# Design review: an antibody Fv against a clostridial DUF1540 protein

Target, a DUF1540 domain-containing protein from Clostridia: MTILKCSATKCLYNENELCSRGDIEITGDNAHRADETNCGSFRDRATAGMTNSKAHHCGCEKINIDCKAQECTYNDQRKCTASAIDVVGCSTDGCNETKCNTFSCKC

Starting Fv: VH: DVQLQESGPGLVKPSQSLSLTCSVTGYSITSHVADSWIRQFPGNKLEWMGYIGSKGSTSFNPSLKSRFSITRDTSKNQFFLKLNSVTTEDTATYYCTRWNPGSDRQGFWGQGTSVTVSS VL: DIQLTQTTSSLSASLGDRVTISCRASQDIFKFLNWYQQKPDGTVKLLIYYADKLESGVPSRFTASGSGRDYSLAISNLEQEDIATYFCQQTERTPYTFGGGTKLEIK

Folding the sequences together gives this model.
């Protein structure tokens, strides 16, 4: 399990820069840079009347990460071996983009 | 008015590469949505192939991992599928779609294009 | 991978009937489930997103419900235009898998 700080405050699951999910997915097959990664669990809190249906409501300090960014030095068989990661959101209106800012390429 | 239209060859020989184009009108592929490909095999099974996000990030079905890529030409508002080393098992109808990752909606689909892989 | 099972592959009903189509996920998908209609000509239309939200322009005789692993689509007052194959899709975790489809015929 990995410590997560997340600045994507538009995310439905973001609570004081922590994630209220116990697990997330990081996507970015063949990513060679951090901005080619994405949090696949991101959901826009303003869209479509979605509710936070996960059991955790406090923001978890440590979470499970299913990481599909196989070129990351911290990726071991889709598990994140970093002790902490930073997920960064986009501040521009209408932007739903995120990235794993801790990504480090094996390349 | 959002429209997506697939185009490309209807017949491809085994071991060759399949290339398809999706032409998009009514939104910019650089907006904060994702562009995706889905295929339907004979017998109706649907398979999500993958997407490319507005900033160029990709996510692919592991079943296609080394053979499949998605690219874009933002000046033409087009995105593309490339599938290498095809076999008869790649015979399918291919759809391009617009996916909104923030709301999980795949609300706009092309008409589909039939591709047969045969000698 | 998350598997979706639509145990009924074909369904026959009369005009004006109510039918229900089921979709069961291999694990909890937290209402991240969409329903699609595919007409005989191959065109695909989103009907329902987030388990129970009706897409704009879809008739109100389409309704849906579900949570956890079990989801259903109901069609009331069947019309001739409802002849189609109906698919569920989960969007909780990549690959975003589909159910096997349920073909609806009007007898």
């Amino acid at each position: 399990m990995t410590i997560l700080k997340c600045s994507a405050t538009k995310c439905l699951y973001n609570e004081n820069e922590l994630c209220s999910r116990g697990d997330i997915e990081i996507t970015g097959d063949n990513a060679h840079r951090a901005d080619e990664t994405n949090c696949g669990s991101f959901r826009d809190r303003a869209t479509a009347g979605m509710t936070n249906s996960k059991a955790h409501h406090c923001g978890c300090e440590k979470i499970n990460i299913d990481c599909k960014a196989q070129e990351c030095t911290y990726n071991d068989q889709r598990k994140c071996t970093a002790s902490a990661i930073d997920v960064v959101g986009c501040s521009t209106d209408g932007c739903n983009e995120t990235k794993c800012n801790t990504f480090s390429c094996k390349c | 008015d959002v429209q997506l239209q697939e185009s490309g060859p209807g017949l491809v020989k085994p071991s060759q590469s399949l290339s398809l184009t999706c032409s998009v009108t009514g939104y910019s592929i650089t907006s904060h949505v994702a562009d995706s490909w889905i295929r339907q095999f004979p017998g109706n099974k649907l398979e999500w192939m993958g997407y490319i996000g507005s900033k160029g990030s990709t996510s692919f079905n592991p079943s296609l991992k080394s053979r499949f890529s998605i690219t874009r030409d933002t000046s033409k508002n087009q995105f593309f599928l490339k599938l290498n080393s095809v076999t008869t098992e790649d015979t399918a109808t291919y759809y391009c779609t617009r996916w909104n990752p923030g709301s999980d909606r795949q609300g706009f689909w092309g008409q589909g294009t039939s591709v047969t892989v045969s000698s | 991978d998350i598997q979706l099972t639509q145990t009924t592959s074909s369904l026959s009903a009369s005009l004006g009937d109510r039918v229900t189509i089921s979709c069961r996920a291999s694990q909890d998908i937290f209402k991240f489930l969409n329903w699609y209609q595919q007409k005989p000509d191959g065109t695909v239309k989103l009907l329902i997103y987030y388990a129970d939200k009706l897409e704009s322009g879809v008739p109100s005789r389409f309704t849906a419900s579900g949570s956890g692993r079990d989801y259903s689509l109901a069609i009331s007052n069947l019309e001739q235009e409802d002849i189609a194959t109906y698919f569920c899709q989960q969007t909780e975790r990549t690959p975003y898998t589909f159910g096997g489809g349920t073909k609806l015929e009007i007898k």

Binder residues carry the prefix H: for the heavy chain or L: for the light chain, and residues without a prefix belong to the target. Numbering runs sequentially along each chain, with no antibody scheme. The structures and binding effects described here may be plausible, but all are computed and none is measured.

The site is largely polar. In the starting model, CDR-L3 faces a charged patch made of R21, D23, E25, D66 and K68. CDR-H1 and CDR-H2 cover T27 to D29, E36 and the stretch from G94 to T98. CDR-H3, CDR-L1 and CDR-L2 gather around the loop that carries R43, D44 and M50. Each mutant is built on the running best, initially the starting Fv, and compared with it.

## K to Q at L:53, E to R at L:92 and R to H at L:93

If we introduce K to Q at position L:53, E to R at position L:92 and R to H at position L:93, the prediction is much looser binding. In the starting Fv, L:E92 forms a salt bridge with R21, and L:R93 pairs with D23 and D66 despite lying near the positive R21. L:K53 only grazes A48 and G49.

The mutant cannot be placed reliably on the target, so its contacts are unknown. Reversing the charge beside R21 and replacing the acids' partner with a mostly neutral histidine probably spoils the charge match, although no single substitution can be blamed. The starting Fv remains the running best.

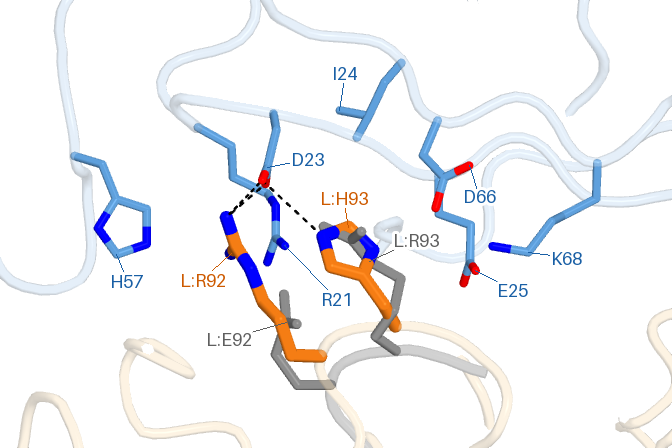
R to H at L:93 and E to R at L:92, with old side chains in gray, new ones in orange, and target residues including R21, D23, E25 and D66 in blue. Throughout, dashed lines are the polar contacts of just the one model drawn; the text counts only contacts that most of the models share.

## F to N at L:32

Introduced into this binder, F to N at position L:32 is a major setback for predicted binding. The CDR-L1 phenylalanine rests against R43 and M50, whose long side chains suit a flat aromatic face. With asparagine, no dependable bound arrangement emerges. A small polar amide presumably cannot supply the same packing surface, and the phenylalanine stays.

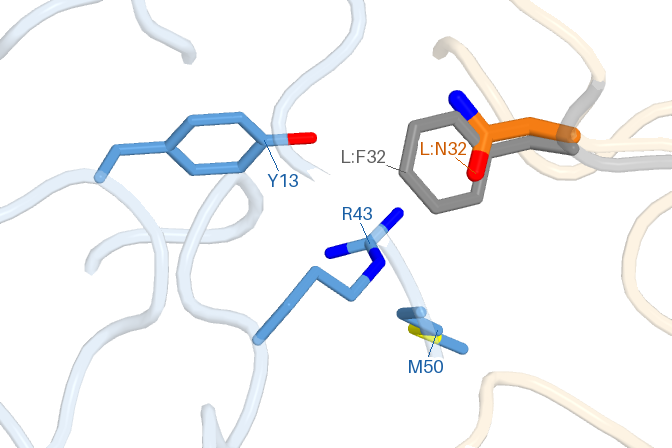
F to N at L:32 near Y13, R43 and M50, with the mutant laid onto the earlier design's pose.

## Y to L at H:51, S to M at H:103 and Y to T at L:50

Judged against the running best, the mutant with Y to L at position H:51, S to M at position H:103 and Y to T at position L:50 has a predicted hold that is neither firmer nor looser. H:L51 gives up the tyrosine's hydrogen bond to T27. L:T50 merely brushes A48 and T51, where L:Y50 lies against M50 and bonds to the T51 backbone. H:M103, however, turns the serine's glancing contact with T47 into real packing.

Elsewhere, H:H32 gains a hydrogen bond to E97 and the H:P101 backbone gains one to N96, while the L:T94 backbone loses its bond to K68. Gains and losses may cancel. None of these substitutions is kept.

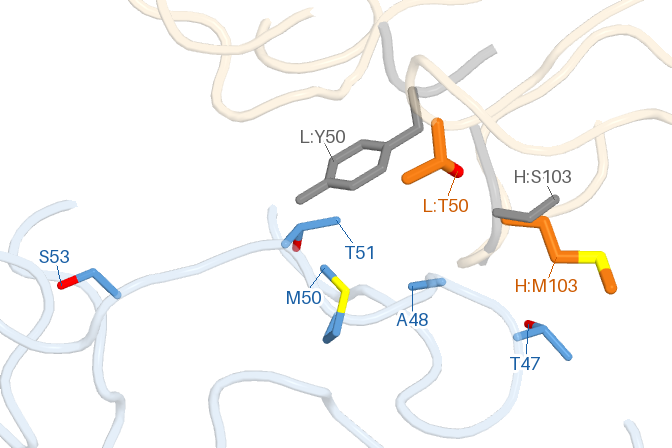
Y to T at L:50 and S to M at H:103, with T47, A48, M50 and T51.

## F to L at L:30

With F to L at position L:30, predicted binding improves. The phenylalanine in CDR-L1 leans on K54, whereas the leucine makes only slight contact with R21. Leucine keeps the position hydrophobic with less bulk, but the contacts do not explain the gain. This mutant becomes the running best.

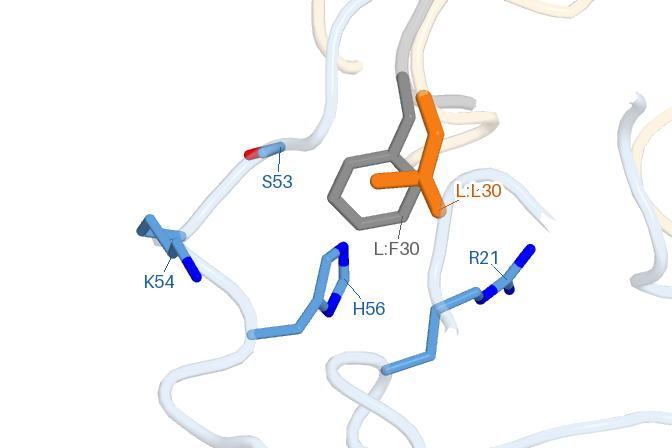
F to L at L:30, with target residues R21, S53, K54 and H56.

## E to Q at L:92

If we introduce E to Q at position L:92, we can expect far looser binding. Glutamine has nearly the shape of glutamate and still reaches R21, but a neutral hydrogen bond replaces the salt bridge. Nearby packing shifts too: L:F32 picks up Y13, both L:F32 and L:Y50 lose M50, and L:R93 comes off E25.

So large an effect from so conservative a substitution suggests that the negative charge itself matters, perhaps by holding the light chain in register. L:E92 is retained.

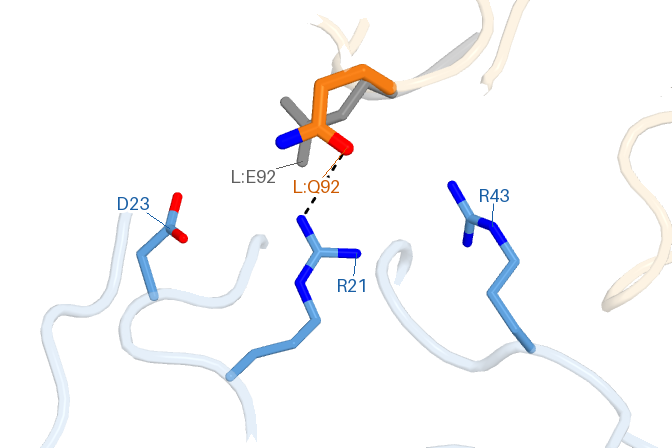
E to Q at L:92, with R21, D23 and R43.

## G to P at H:102

Introduced into CDR-H3, G to P at position H:102 is a setback for modelled binding. The glycine makes a main-chain hydrogen bond with the backbone of D44. Proline loses it and only skims D44, T47, M50 and N96, while H:D104 stops packing against R43.

Proline has no amide hydrogen and restricts the backbone, so the loop probably cannot settle against the target as it does with glycine. The running best is unchanged.

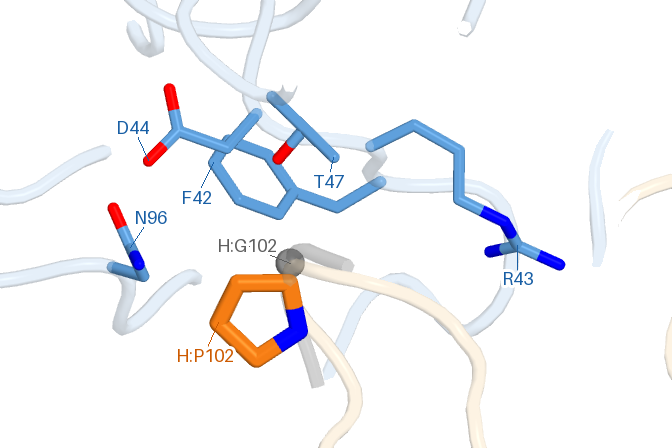
G to P at H:102, with F42, R43, D44, T47 and N96.

## K to R at H:55, S to N at H:59 and K to Q at L:53

Compared with the running best, the mutant carrying K to R at position H:55, S to N at position H:59 and K to Q at position L:53 is predicted to hold the target about as firmly. H:K55 lies along E97 and bonds to the T98 backbone. Arginine keeps these contacts, adds a salt bridge with E97 and reaches the backbones of D35 and T37. H:N100 also gains a hydrogen bond to N96.

H:N59 and L:Q53 sit against T27 and G49 respectively, as their predecessors do. The added polar contacts bring no clear benefit, possibly because they replace bonds to water. The set is not carried forward.

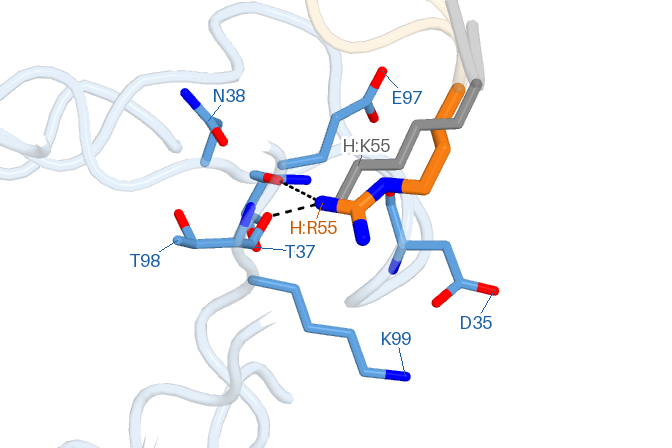
K to R at H:55, with D35, T37, N38, E97 and T98.

## T to L at L:94

With T to L at position L:94, computed binding weakens. This CDR-L3 threonine hydrogen-bonds to E25 and K68 through both its side chain and its backbone. Leucine keeps only the backbone bond to E25 and otherwise rests against E25, T27 and K68.

Nonpolar contact apparently does not repay the loss of hydrogen bonds to these charged residues. The leucine is dropped.

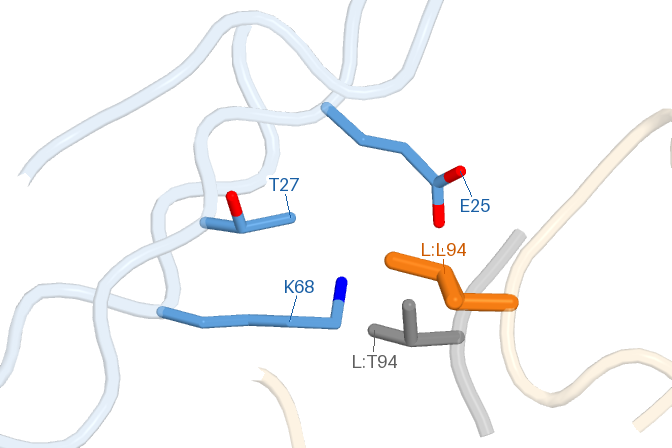
T to L at L:94, with E25, T27 and K68.

## S to N at H:54

If we introduce S to N at position H:54, the model shows steady binding. Serine donates a hydrogen bond from CDR-H2 to E97, and asparagine does the same. Either small donor seems adequate for this carboxylate, and the running best keeps its serine.

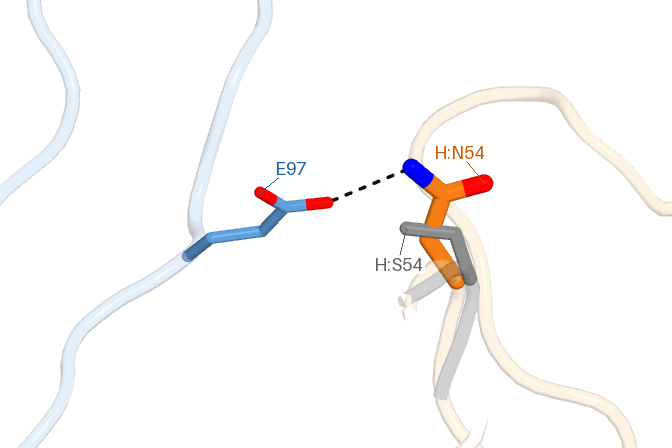
S to N at H:54, with E97.

## Y to H at H:51

Introduced on its own, Y to H at position H:51 is a neutral change for predicted binding. The shorter histidine loses the hydrogen bond to T27 and finds no lasting partner on the target, while L:F32 gains packing against Y13.

Together with the earlier mutant carrying leucine here, this suggests that the bond to T27 contributes little. The tyrosine stays.

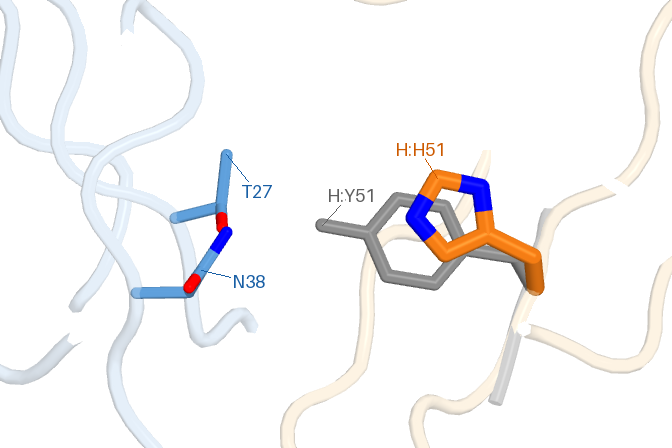
Y to H at H:51, with T27 and N38.

## V to H at H:33

Judged against the running best, the mutant with V to H at position H:33 has much the same computed hold on the target. Neither valine nor histidine makes a persistent target contact from this CDR-H1 position, which probably explains why a larger, more polar side chain is tolerated. The substitution is not adopted.

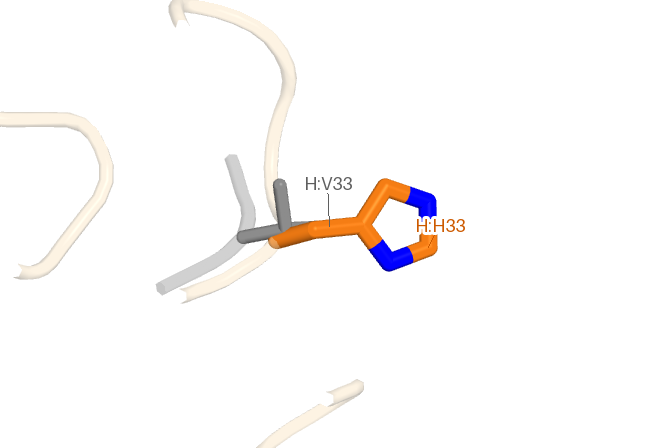
V to H at H:33, with no target residue close enough to be drawn.

## G to R at H:53, K to H at L:53 and T to H at L:94

With G to R at position H:53, K to H at position L:53 and T to H at position L:94, predicted binding improves. H:G53 hardly reaches E97, but arginine forms a salt bridge with it, bonds to the N96 backbone, and both packs against and hydrogen-bonds to N38. Around it, H:K55 gains a bond to N38 and a salt bridge with E97, H:T58 gains a bond to N30, and H:Y51 loses its bond to T27.

L:H53 keeps the lysine's contact with G49 and adds a hydrogen bond to that residue's backbone. L:H94 retains the backbone bond to E25 and lies against E25 and T27, but gives up the side-chain bond to E25 and the bonds to K68.

The arginine is a plausible source of the gain, especially as L:H94 loses the same bonds that leucine does. No mutant isolates it, however, so the credit belongs to the set. All three substitutions join L:L30 in the new running best.

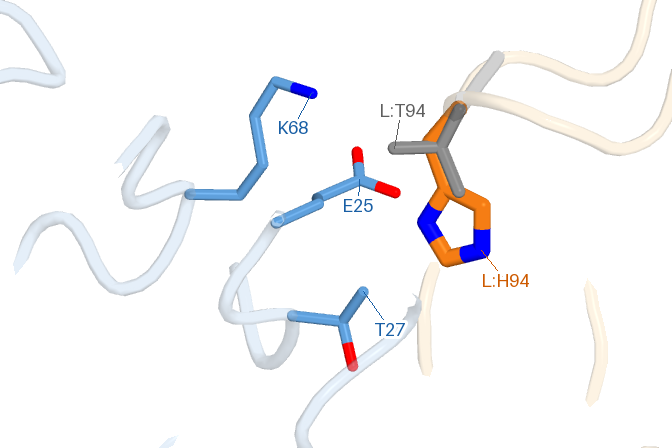
T to H at L:94, with E25, T27 and K68.

## P to R at H:101

If we introduce P to R at position H:101, the expected result is looser binding. The proline sits at the edge of contact with F42, R43 and N96, and the arginine finds no stable partner. H:K55 loses its bond to N38, although L:E92 also moves clear of the like-charged D23.

Proline may serve mainly to shape CDR-H3, a job that a flexible arginine would do less well. H:P101 stays.

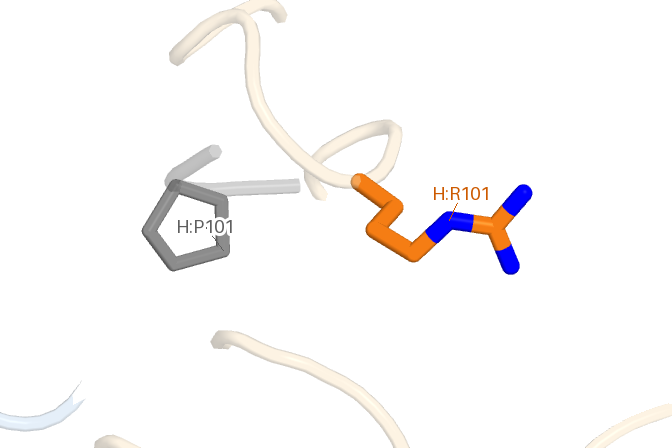
P to R at H:101, with the old binder laid onto the new pose and no target residue near enough to be drawn.

## E to A at L:92

Introduced into the running best, E to A at position L:92 is a severe setback for predicted binding. The glutamate pairs with R21 while sitting close to the acidic D23. Alanine would remove both the attraction and the repulsion, and the mutant yields no trustworthy placement on the target.

The salt bridge appears to be worth far more than any relief near D23, in keeping with the glutamine and arginine mutants at this position. The glutamate is kept.

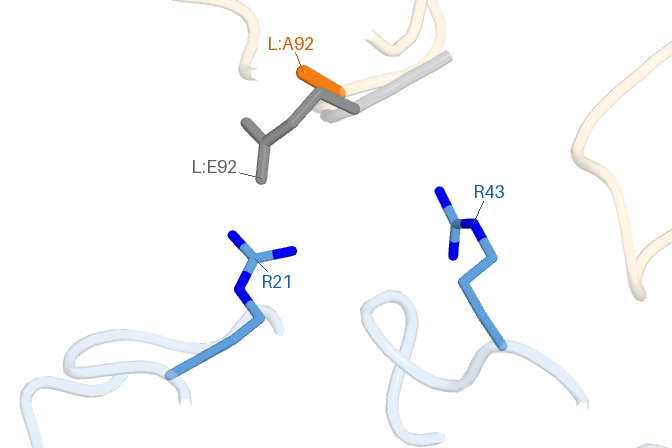
E to A at L:92 near R21 and R43, with the mutant laid onto the earlier design's pose.

## G to Y at H:102

Set against the running best, the mutant with G to Y at position H:102 has a looser modelled hold. Unlike proline, tyrosine preserves the main-chain bond with D44, and it adds packing against F42 and N96 and a hydrogen bond to E97. Meanwhile H:S54 loses its own bond to E97, L:R93 no longer packs against D66, and L:E92 shifts away from D23.

Keeping the D44 bond is evidently not enough. Both replacements fit the idea that glycine's small size or backbone freedom lets the rest of the interface seat well. The glycine remains.

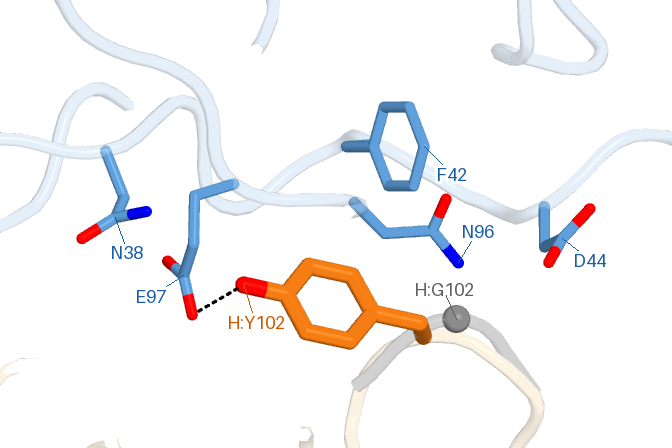
G to Y at H:102, with N38, F42, D44, N96 and E97.

## F to Y at H:60, D to N at H:104 and F to R at L:32

With F to Y at position H:60, D to N at position H:104 and F to R at position L:32, predicted binding weakens sharply. In the running best, H:F60 touches N30 and bonds through its backbone to D29. H:D104 packs against R43 and forms a salt bridge with it, and L:F32 nestles among Y13, R43 and M50.

The mutant's position on the target is too uncertain to assign contacts. A likely difficulty is that R43 loses an acidic partner while its aromatic neighbour turns positive, though the separate effects cannot be untangled. None of the substitutions is kept.

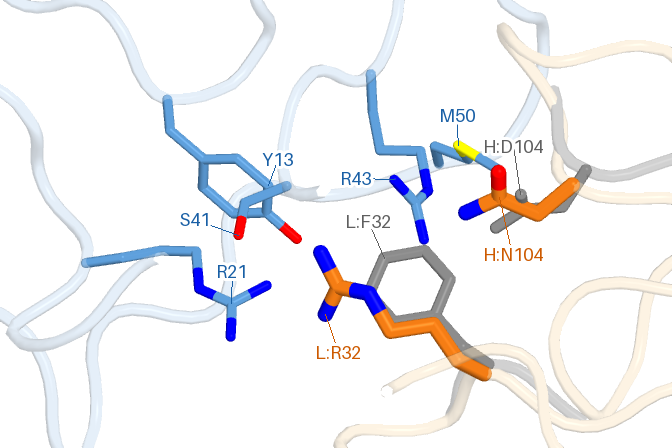
F to R at L:32 and D to N at H:104 near Y13, R21, R43 and M50, with the mutant laid onto the earlier design's pose.

## The resulting design

The best design overall carries F to L at position L:30, G to R at position H:53, K to H at position L:53 and T to H at position L:94. It is predicted to bind far better than the starting Fv, and its interface is modelled with confidence.

Final Fv: VH: DVQLQESGPGLVKPSQSLSLTCSVTGYSITSHVADSWIRQFPGNKLEWMGYIRSKGSTSFNPSLKSRFSITRDTSKNQFFLKLNSVTTEDTATYYCTRWNPGSDRQGFWGQGTSVTVSS VL: DIQLTQTTSSLSASLGDRVTISCRASQDILKFLNWYQQKPDGTVKLLIYYADHLESGVPSRFTASGSGRDYSLAISNLEQEDIATYFCQQTERHPYTFGGGTKLEIK

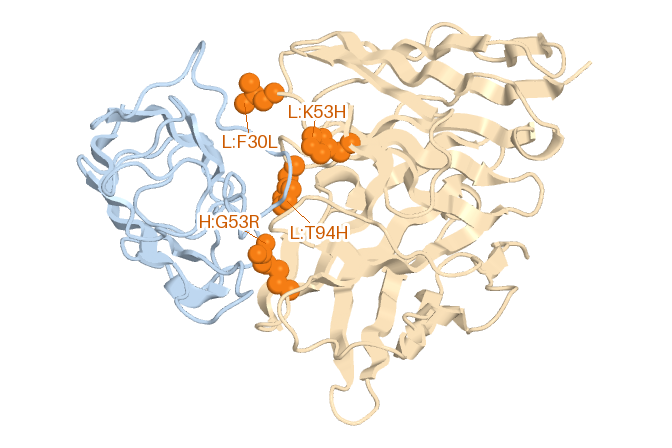
The whole final complex, with the target in pale blue, the binder in pale orange and the side chains that differ from the start as orange spheres.

## What this target wants from a binder

The predictions favor matched charges in CDR-L3. The clearest case is an acid at L:92 facing R21, where even glutamine is very costly. L:R93 complements it by pairing with D23 and D66. Around R43 and M50, the models favor an aromatic ring at L:32, supported by the acid at H:104. The evidence for L:R93 and H:D104 is weaker, since each is changed only in combination.

In CDR-H2, the favored design meets E97, N38 and nearby backbone groups with long basic side chains at H:53 and H:55 and a small hydrogen-bond donor at H:54. H:R53 is best carried together with L:H53 and L:H94, because their predicted benefit is known only as a set. Leucine is preferred to phenylalanine at L:30, for reasons the contacts leave open, while H:33 and H:51 tolerate the substitutions tried.

The predictions argue against removing the charge at L:92, making L:32 small and polar, putting leucine at L:94, or replacing H:P101 and H:G102 in CDR-H3. Added contacts alone do not ensure tighter predicted binding, so new ones are best sought with the existing charge pairs and the shape of CDR-H3 left intact.